# Designing a minibinder against an aegerolysin type hemolysin

The target is an aegerolysin type hemolysin from Ophiocordycipitaceae.

Target sequence: MAYAQWIILLIANALPNRDIKVQNARADWGKFWKGNNRDNEMASWEVNQIVAGPGTTQGVKSCGRSDSASGTAGSLDLYDGDTRISHIWWNCPWGSKTNEFSALVDDSVRSLYHIDVSEHSLDAGSIGTVVVTIRNATGPSC

Starting binder: QEVDLELAKEEYGDFFEIVDKFSEKQLENAIKEAKKGIRMYERVGKTGSLKYLFSKYQLKYFKLKLKEKREEKENQ

Predicted complex (target, then binder):
């Protein structure tokens, strides 16, 4: 059984002068992977080393595990310095026709950041590639 | 709370046919994954959802099929 359940999360940092860091990554179902080969597993601590510099995009990729009726579900946090911007959560269950995805800006910082989320699949197949763009709520990029 | 199996069949239609073909090892792995998913739903507070209730049903089903597989081997 192939890796039929997957997500590619592209974190696009549109902040002009700040890094966005990935923290607290977890894979509740499935695994993270790296490179061009889904067999090339990436541990959560490696995902937590990902930094998207200003104007850059970094990928976080996940899929189900082989031979285990495994979808992909998990979460990670996006940080600007010591400030959490968002808790991102995804759920692409094995065997289900529907998926879930959330990338809301935390209430405490909603006046400072805006997140745009690209089109993705919630009602068929895998979630697919999701571009999450982080920008200042009052910045030039708006 | 119990899963509505008719709704579950619409959402998960191929599930039963595919799982009936699982090996003992695949069932053991599936049980581990189902437990992780149940804990995830509980952690995020989604215990009223169809997906949560069906995950609990899936765990029971995987355990039943594993027991059946082991009994078949013992009766050979």
């Amino acid at each position: 059984m192939a890796y039929a359940q997957w997500i590619i999360l592209l974190i696009a940092n549109a902040l002009p002068n700040r890094d966005i860091k990935v923290q607290n990554a977890r894979a509740d179902w499935g695994k993270f992977w790296k490179g061009n080969n889904r067999d090339n597993e990436m541990a959560s601590w490696e995902v937590n080393q990902i930094v998207a510099g200003p104007g850059t995009t970094q990928g976080v990729k996940s899929c189900g595990r082989s031979d285990s009726a495994s979808g992909t579900a998990g979460s990670l946090d996006l940080y600007d310095g010591d400030t959490r911007i968002s808790h991102i959560w995804w759920n692409c269950p094995w065997g289900s026709k529907t998926n879930e995805f959330s990338a809301l800006v935390d209430d405490s910082v909603r006046s400072l950041y805006h997140i745009d989320v690209s089109e993705h699949s919630l009602d068929a197949g895998s979630i697919g590639t999701v571009v999450v763009t982080i920008r200042n709520a009052t910045g030039p990029s708006c | 709370q119990e899963v509505d199996l008719e709704l579950a069949k619409e959402e998960y239609g191929d599930f039963f046919e595919i799982v009936d073909k699982f090996s003992e090892k695949q069932l053991e792995n599936a049980i581990k994954e189902a437990k992780k998913g149940i804990r995830m739903y509980e952690r995020v507070g989604k215990t009223g959802s169809l997906k949560y209730l069906f995950s609990k049903y899936q765990l029971k089903y995987f355990k039943l099929k594993l027991k059946e597989k082991r009994e078949e081997k013992e009766n050979q």

Every structure and outcome here is computed by a predictive model, and no binding has been measured.

## The patch around target Ala69 and Trp94

The first mutant changes binder Ala30 to Ser in helix 3, and is predicted to stabilize the complex. Alanine only grazes target Ser68 and Ala69, whereas serine rests against Ala69 and hydrogen bonds to its backbone. A small hydroxyl probably suits this spot because it can satisfy an exposed peptide group while adding little bulk. This mutant becomes the incumbent, the best design so far and the base for further edits.

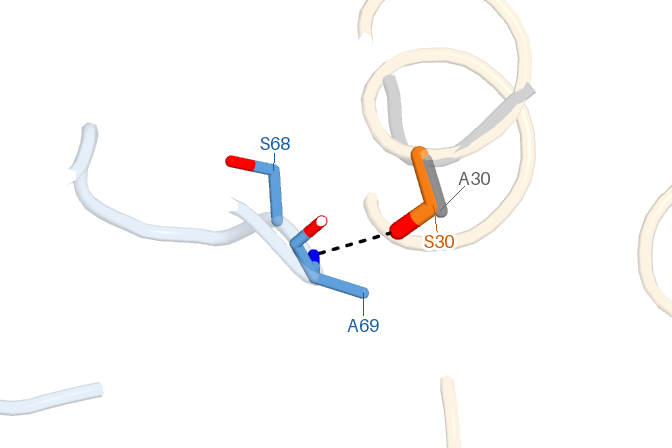
Binder Ala30 to Ser beside target Ser68 and Ala69, with the old side chain gray, the new one orange and target residues blue. Dashes in these pictures mark polar contacts in a single prediction; the text counts only contacts that most of the models share.

Phe22 to Gln, in a binder loop, is far inferior by the score. The phenyl ring lies against target Ala69 and Trp94, but glutamine leaves Trp94 and only brushes target Ser68 and Ala69. A large nonpolar ring seems necessary to span these two loops, so Phe22 stays.

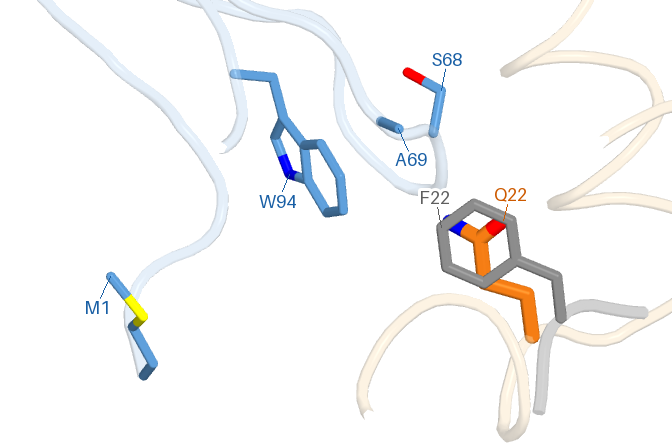
Phe22 to Gln, with target Met1, Ser68, Ala69 and Trp94.

Glu11 to Asp, Gln26 to Tyr, Ala34 to Tyr and Arg39 to Lys together are predicted to stabilize the complex, and all four enter the incumbent. In helix 3, Tyr26 extends glutamine's contact with target Asp67 to Ser68 and Ala69, and hydrogen bonds to the Ser68 backbone. Tyr34 also reaches target Ala69. In helix 1, the shorter Asp11 gives up hydrogen bonds to target Ser96, Lys97 and Thr98, while position 39 has no lasting contact either way. Broader coverage by the tyrosines may explain the gain, but no edit is isolated.

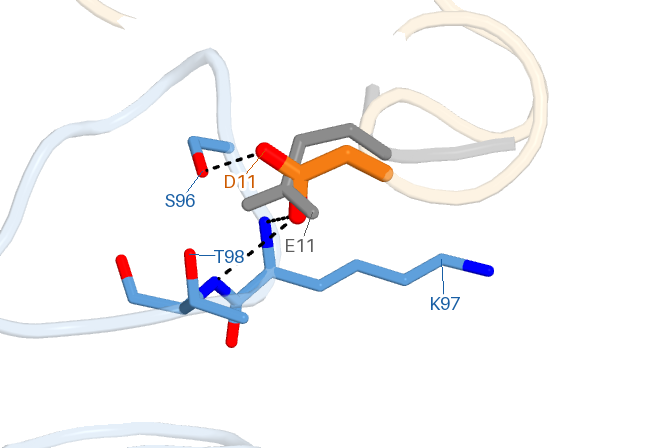
Glu11 to Asp, with target Ser96, Lys97 and Thr98.

With Ile18 to Glu in helix 2, the score is essentially unchanged. Both side chains lean on target Trp94, so the methylene groups of glutamate may be enough for this contact. The incumbent keeps isoleucine.

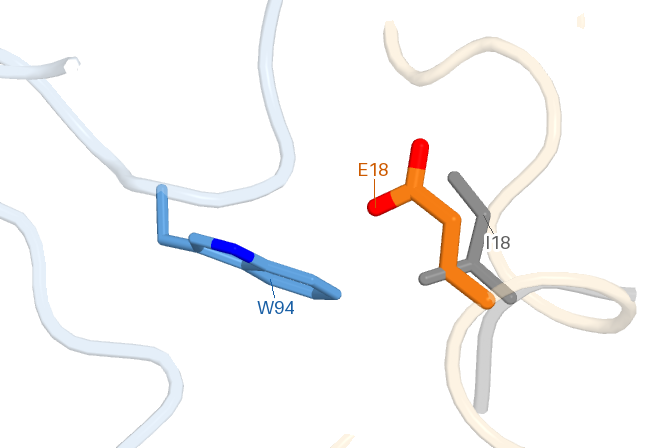
Ile18 to Glu, with target Trp94.

## The target's strands and neighboring loops

A mutant combining Phe22 to Met, Lys46 to Arg, Lys51 to Asp and Phe62 to Met is predicted to destabilize the complex severely. Met22 keeps target Trp94 but loses Ala69. In helix 4, Asp51 drops lysine's hydrogen bonds to target Thr98 and brings a negative charge near target Glu100, and Met62 loses an already faint contact. Arg46 preserves the loop's contact with target Trp89 and salt bridge to Glu100. Charge repulsion and thinner packing are both plausible causes.

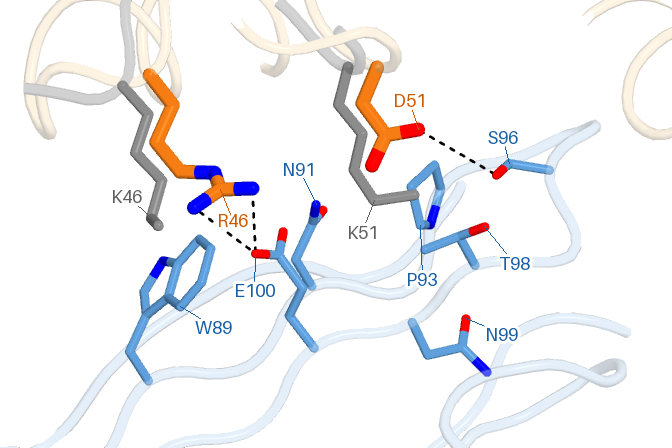
Lys51 to Asp and Lys46 to Arg, with target residues including Trp89, Ser96, Thr98 and Glu100.

On its own, Met40 to Phe in helix 3 is much inferior by the score. Methionine fits against target Asp28, Ala73 and Trp89; phenylalanine touches all three and adds Asn91, so the contacts offer no simple explanation. Perhaps the rigid ring shifts the helix, since binder Tyr26 loses its contact with target Ala69.

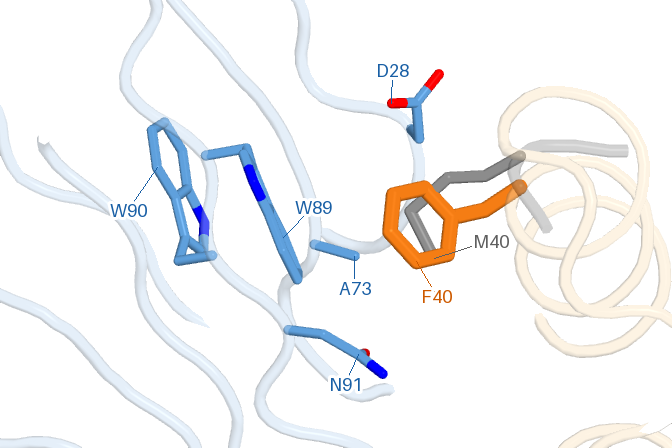
Met40 to Phe, with target Asp28, Ala73, Trp89, Trp90 and Asn91.

Strong destabilization is predicted for Glu10 to Met, Lys36 to Glu, Arg43 to Pro and Ser55 to Gly. Pro43 loses arginine's contact with target Arg26 and salt bridge to target Asp28, and Glu36 withdraws from that same aspartate. Met10 loses a backbone hydrogen bond to target Lys97, and Gly55 a light touch on target Trp29. Removing two positive charges near Asp28 probably hurts, and proline and glycine may also weaken helices 3 and 4.

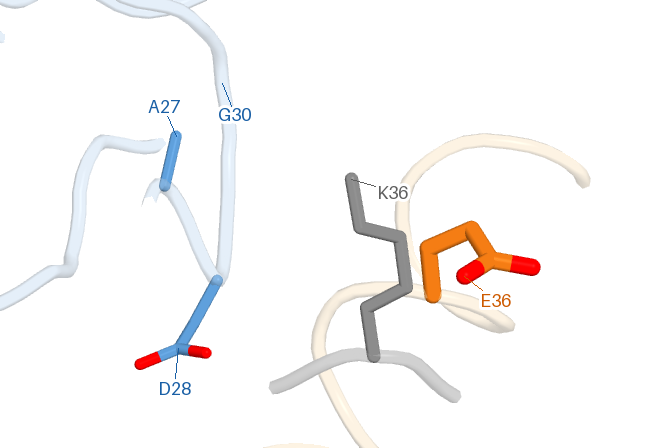
Lys36 to Glu, with target Ala27, Asp28 and Gly30.

The next mutant carries Val19 to Ala, Phe22 to Val, Glu33 to Asp and Lys46 to Tyr, and is far inferior by the score. Neither Ala19 nor Val22 reaches target Trp94. In helix 3, Asp33 gains a hydrogen bond to target Ser68 but loses the salt bridge to target Arg65 and bonds to Gly30 and Ser70. Tyr46 leaves target Trp89 and replaces the salt bridge to Glu100 with a hydrogen bond. Given the earlier glutamine result, losing Phe22 is a likely contributor.

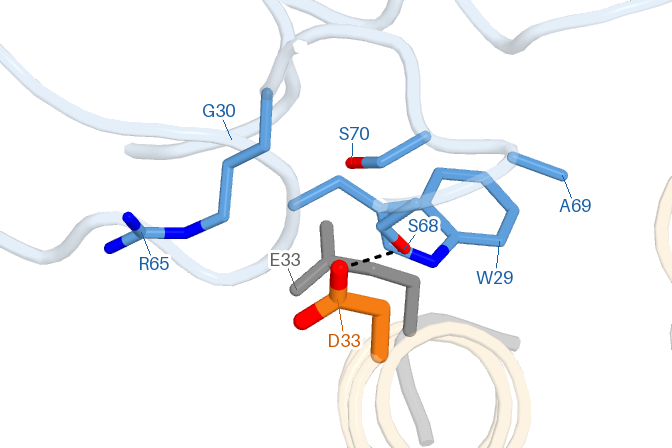
Glu33 to Asp, with target residues including Trp29, Arg65, Ser68 and Ser70.

Gly13 to Glu, Phe15 to Tyr, Lys36 to Leu and Gln58 to Asn are predicted to destabilize the complex greatly. Leu36 has no charge to offer target Asp28 and scarcely meets it. The shorter Asn58, in helix 4, loses a hydrogen bond to the backbone of target Gly95. Tyr15 still lies on target Trp94, and position 13 remains out of contact, although replacing a loop glycine could strain the binder. These effects cannot be separated.

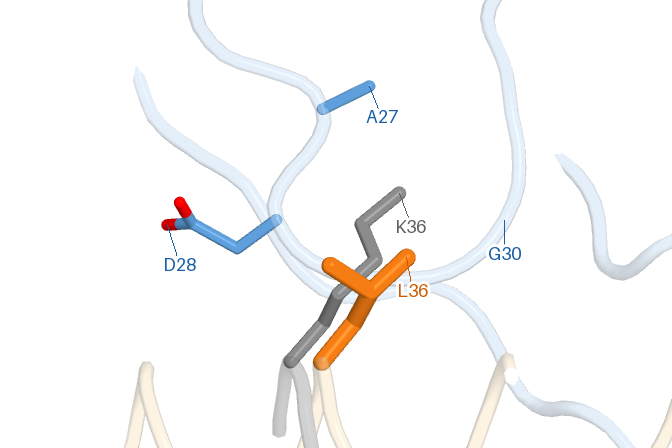
Lys36 to Leu, with target Ala27, Asp28 and Gly30.

## The target loop from Trp94 to Thr98

Ala8 to Phe, Ile18 to Glu, Ser23 to Asp and Ser55 to Ala give a mutant that is superior by the score, and it becomes the incumbent. Glu18 lies against target Trp94, as it did when it made no difference alone, and the other three new residues make no persistent target contact. Binder Tyr41 regains target Trp29, while Gln58 loses its bond to target Gly95. The contacts do not clearly explain the gain, which may arise within the binder: alanine, for instance, favors a helix more than serine does.

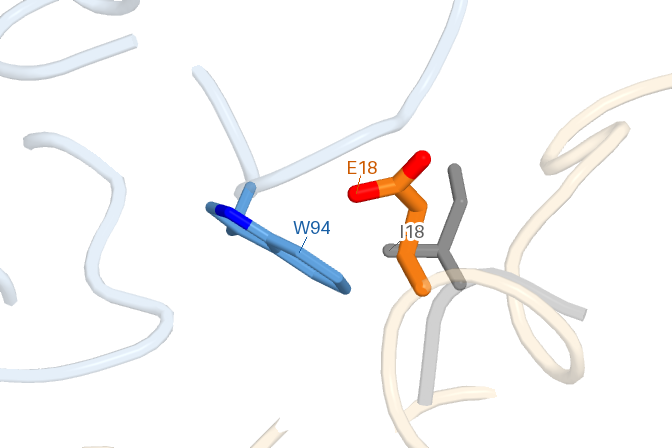
Ile18 to Glu, with target Trp94.

Combining Glu10 to Asp, Asp11 to Glu, Tyr12 to Met and Ser30 to Tyr is predicted to destabilize the complex markedly. In the incumbent, binder Asp11 now hydrogen bonds to target Ser96 and Lys97, and Tyr12 covers target Gly95 and Ser96. In the mutant, positions 10 and 12 lose contact and Glu11 holds only Lys97. Tyr30 keeps the bond to target Ala69 and spreads onto Trp94, while binder Glu18 and Phe22 leave that tryptophan. The new ring may be displacing them.

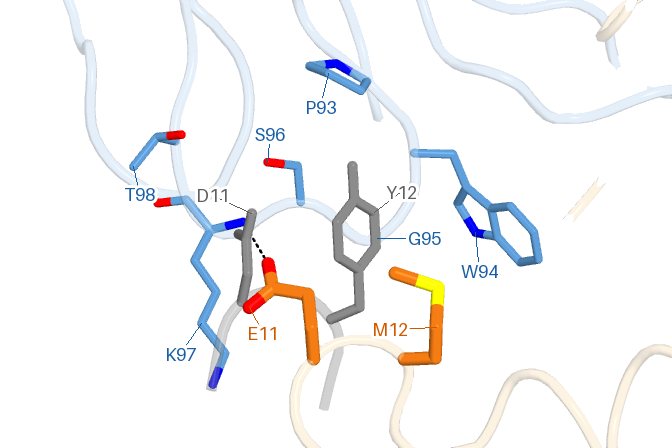
Asp11 to Glu and Tyr12 to Met, with the target loop from Pro93 to Thr98.

## Helix 3 and the surface around target Trp29

The single edit Gly37 to Gln is inferior by the score. Glycine barely meets target Asp28 and Trp29, whereas glutamine presses on Trp29 and hydrogen bonds to target Asn91. However, binder Glu33 loses its backbone hydrogen bond to Trp29, Tyr41 leaves that ring, and binder Lys36 leaves Asp28. Glycine probably lets the helix sit close enough for its neighbors to engage.

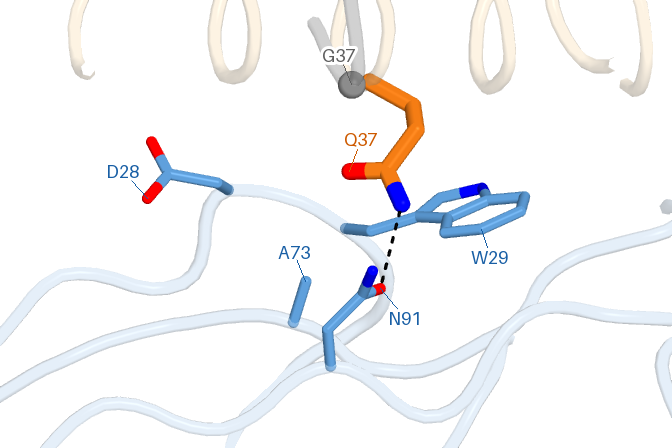
Gly37 to Gln, with target Asp28, Trp29, Ala73 and Asn91.

A large predicted destabilization follows Tyr26 to Gln, Asn29 to Asp, Lys36 to Leu and Met40 to Tyr. Gln26 loses the ring's coverage of target Asp67 to Ala69. Asp29 forfeits asparagine's hydrogen bonds to target Asp67, plausibly because a carboxylate cannot donate them and repels another acid. Leu36 again retreats from target Asp28, and Tyr40 trades target Trp89 for Asn91. Helix 3 thus loses contacts along its length.

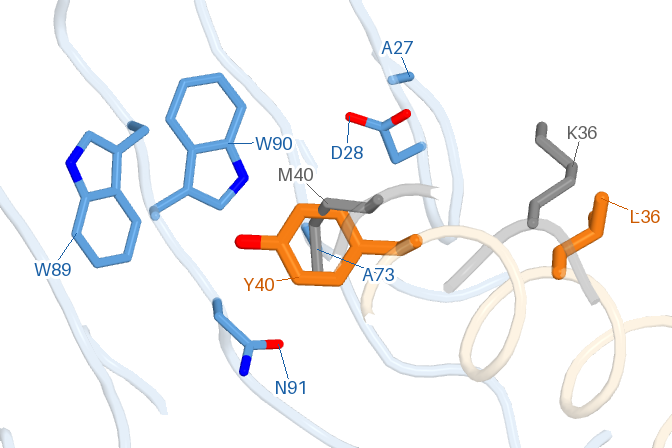
Met40 to Tyr and Lys36 to Leu, with target residues including Asp28, Ala73, Trp89 and Asn91.

By the score, Tyr12 to Phe, Glu33 to Met, Tyr34 to His and Met40 to Phe make an inferior mutant. Phe12 preserves the contacts with target Gly95 and Ser96, and His34 stays on target Trp29 while bonding to the Ala69 backbone. Met33 still touches target Arg65 and Ser70 but cannot form their polar interactions. Phe40 again widens its footprint, and binder Lys46 loses its salt bridge to target Glu100. Phe40 is a reasonable suspect, having fared poorly alone.

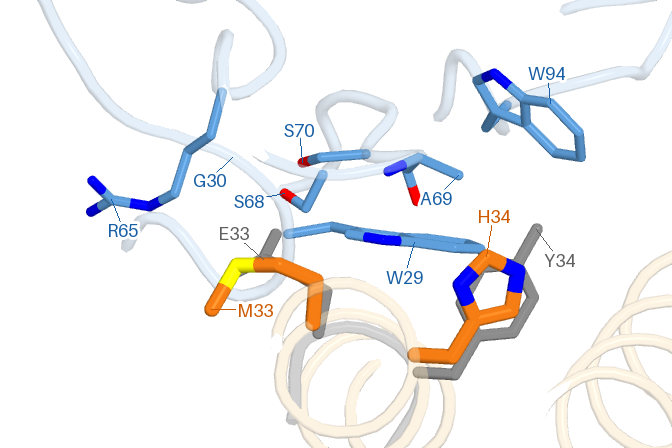
Glu33 to Met and Tyr34 to His, with target residues including Trp29, Arg65, Ala69 and Ser70.

Glu33 to Ser leaves predicted stability about level, and the incumbent stands. Serine gives up the salt bridge to target Arg65 and the bonds to target Gly30 and Ser70. It keeps the backbone hydrogen bond to target Trp29 and adds another through its hydroxyl. Either the new bond compensates, or glutamate's polar network contributes less than its appearance suggests.

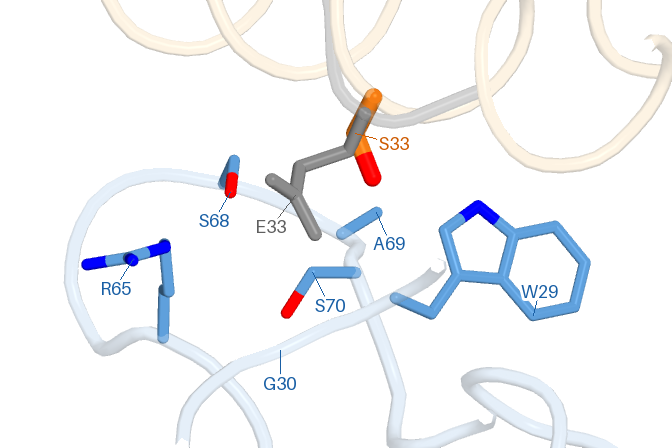
Glu33 to Ser, with target residues including Trp29, Gly30, Arg65 and Ser70.

Phe15 to Trp, Tyr26 to His, Ser30 to Asn and Gly37 to Asp produce a far inferior mutant by the score. The model cannot place it reliably on the target, so its contacts are unknown. The edits alter a partner of target Trp94, two residues bonded to the backbone of target Ser68 and Ala69, and the glycine beside target Asp28. Crowding and charge repulsion are possible causes.

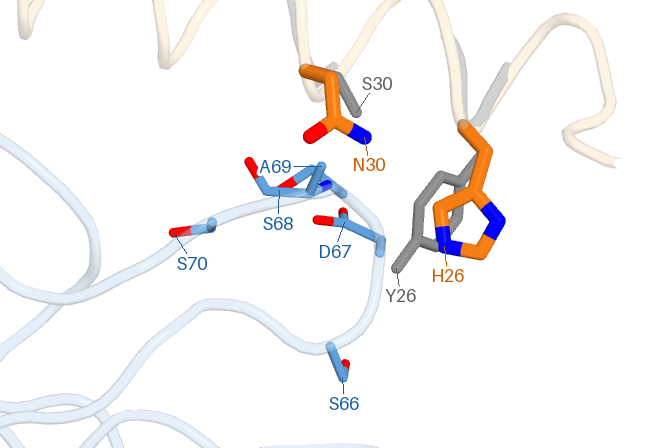
Tyr26 to His and Ser30 to Asn, laid onto the incumbent's pose, with target Ser66 to Ser70.

Asp11 to Phe, Phe22 to Lys, Tyr41 to Glu and Arg43 to Tyr are predicted to destabilize the complex heavily. Phe11 keeps its backbone bond to target Lys97 but loses target Ser96. Lys22 only skims target Trp94, Glu41 bonds to target Trp29 but loses the ring packing and target Asn91, and Tyr43 abandons target Asp28. Losses at several separate patches probably add up.

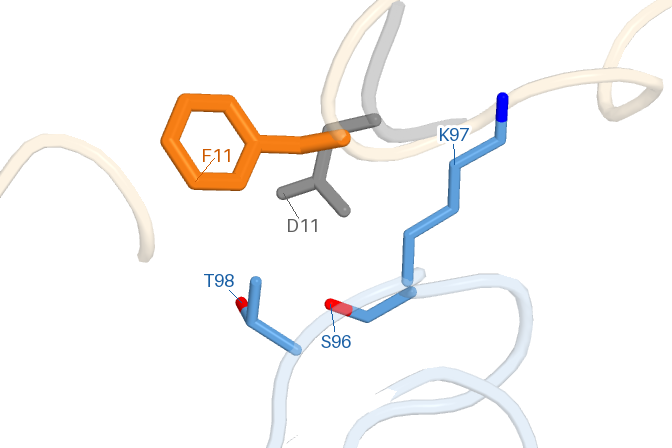
Asp11 to Phe, with target Ser96, Lys97 and Thr98.

## The whole interface

The best design is the incumbent that acquired Phe8, Glu18, Asp23 and Ala55, on top of Ser30, Asp11, Tyr26, Tyr34 and Lys39. It is far superior to the start by the score, and its interface is predicted with confidence.

Final binder: QEVDLELFKEDYGDFFEEVDKFDEKYLENSIKEYKKGIKMYERVGKTGSLKYLFAKYQLKYFKLKLKEKREEKENQ

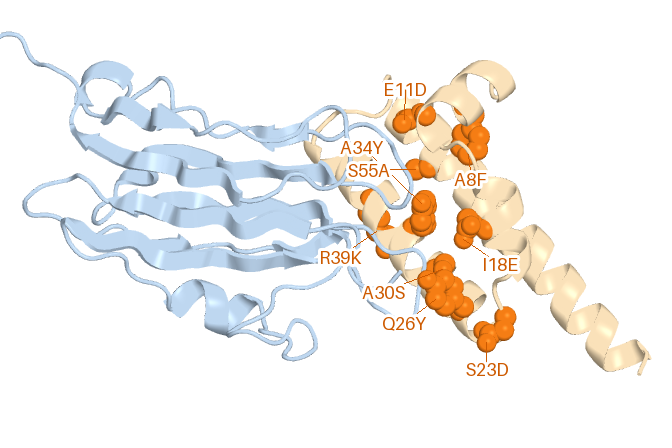
The final complex, with the target pale blue, the binder pale orange and side chains that differ from the start as orange spheres.

Single edits give the clearest guidance. The predictions favor binder Phe22 spanning target Ala69 and Trp94, a small hydroxyl at binder position 30 for the Ala69 backbone, glycine at 37 beside target Trp29, and flexible Met40 against target Ala73 and Trp89. Binder positions 18 and 33 are more tolerant, accepting glutamate and serine respectively.

Combined edits suggest, less firmly, binder tyrosines at 26 and 34 and an amide at 29 for target Asp67 to Ala69. They also support aromatic residues at binder 12, 15 and 41, and a hydrogen bonding side chain at 11 for target Ser96. Positive charges appear to suit binder 36 and 43 near target Asp28, and binder 46 and 51 near target Glu100.

The predictions disfavor replacing Phe22, enlarging Gly37, putting a ring at binder position 40, and placing acids against the target's carboxylates. Added contacts appear most useful when they leave the neighboring ones intact.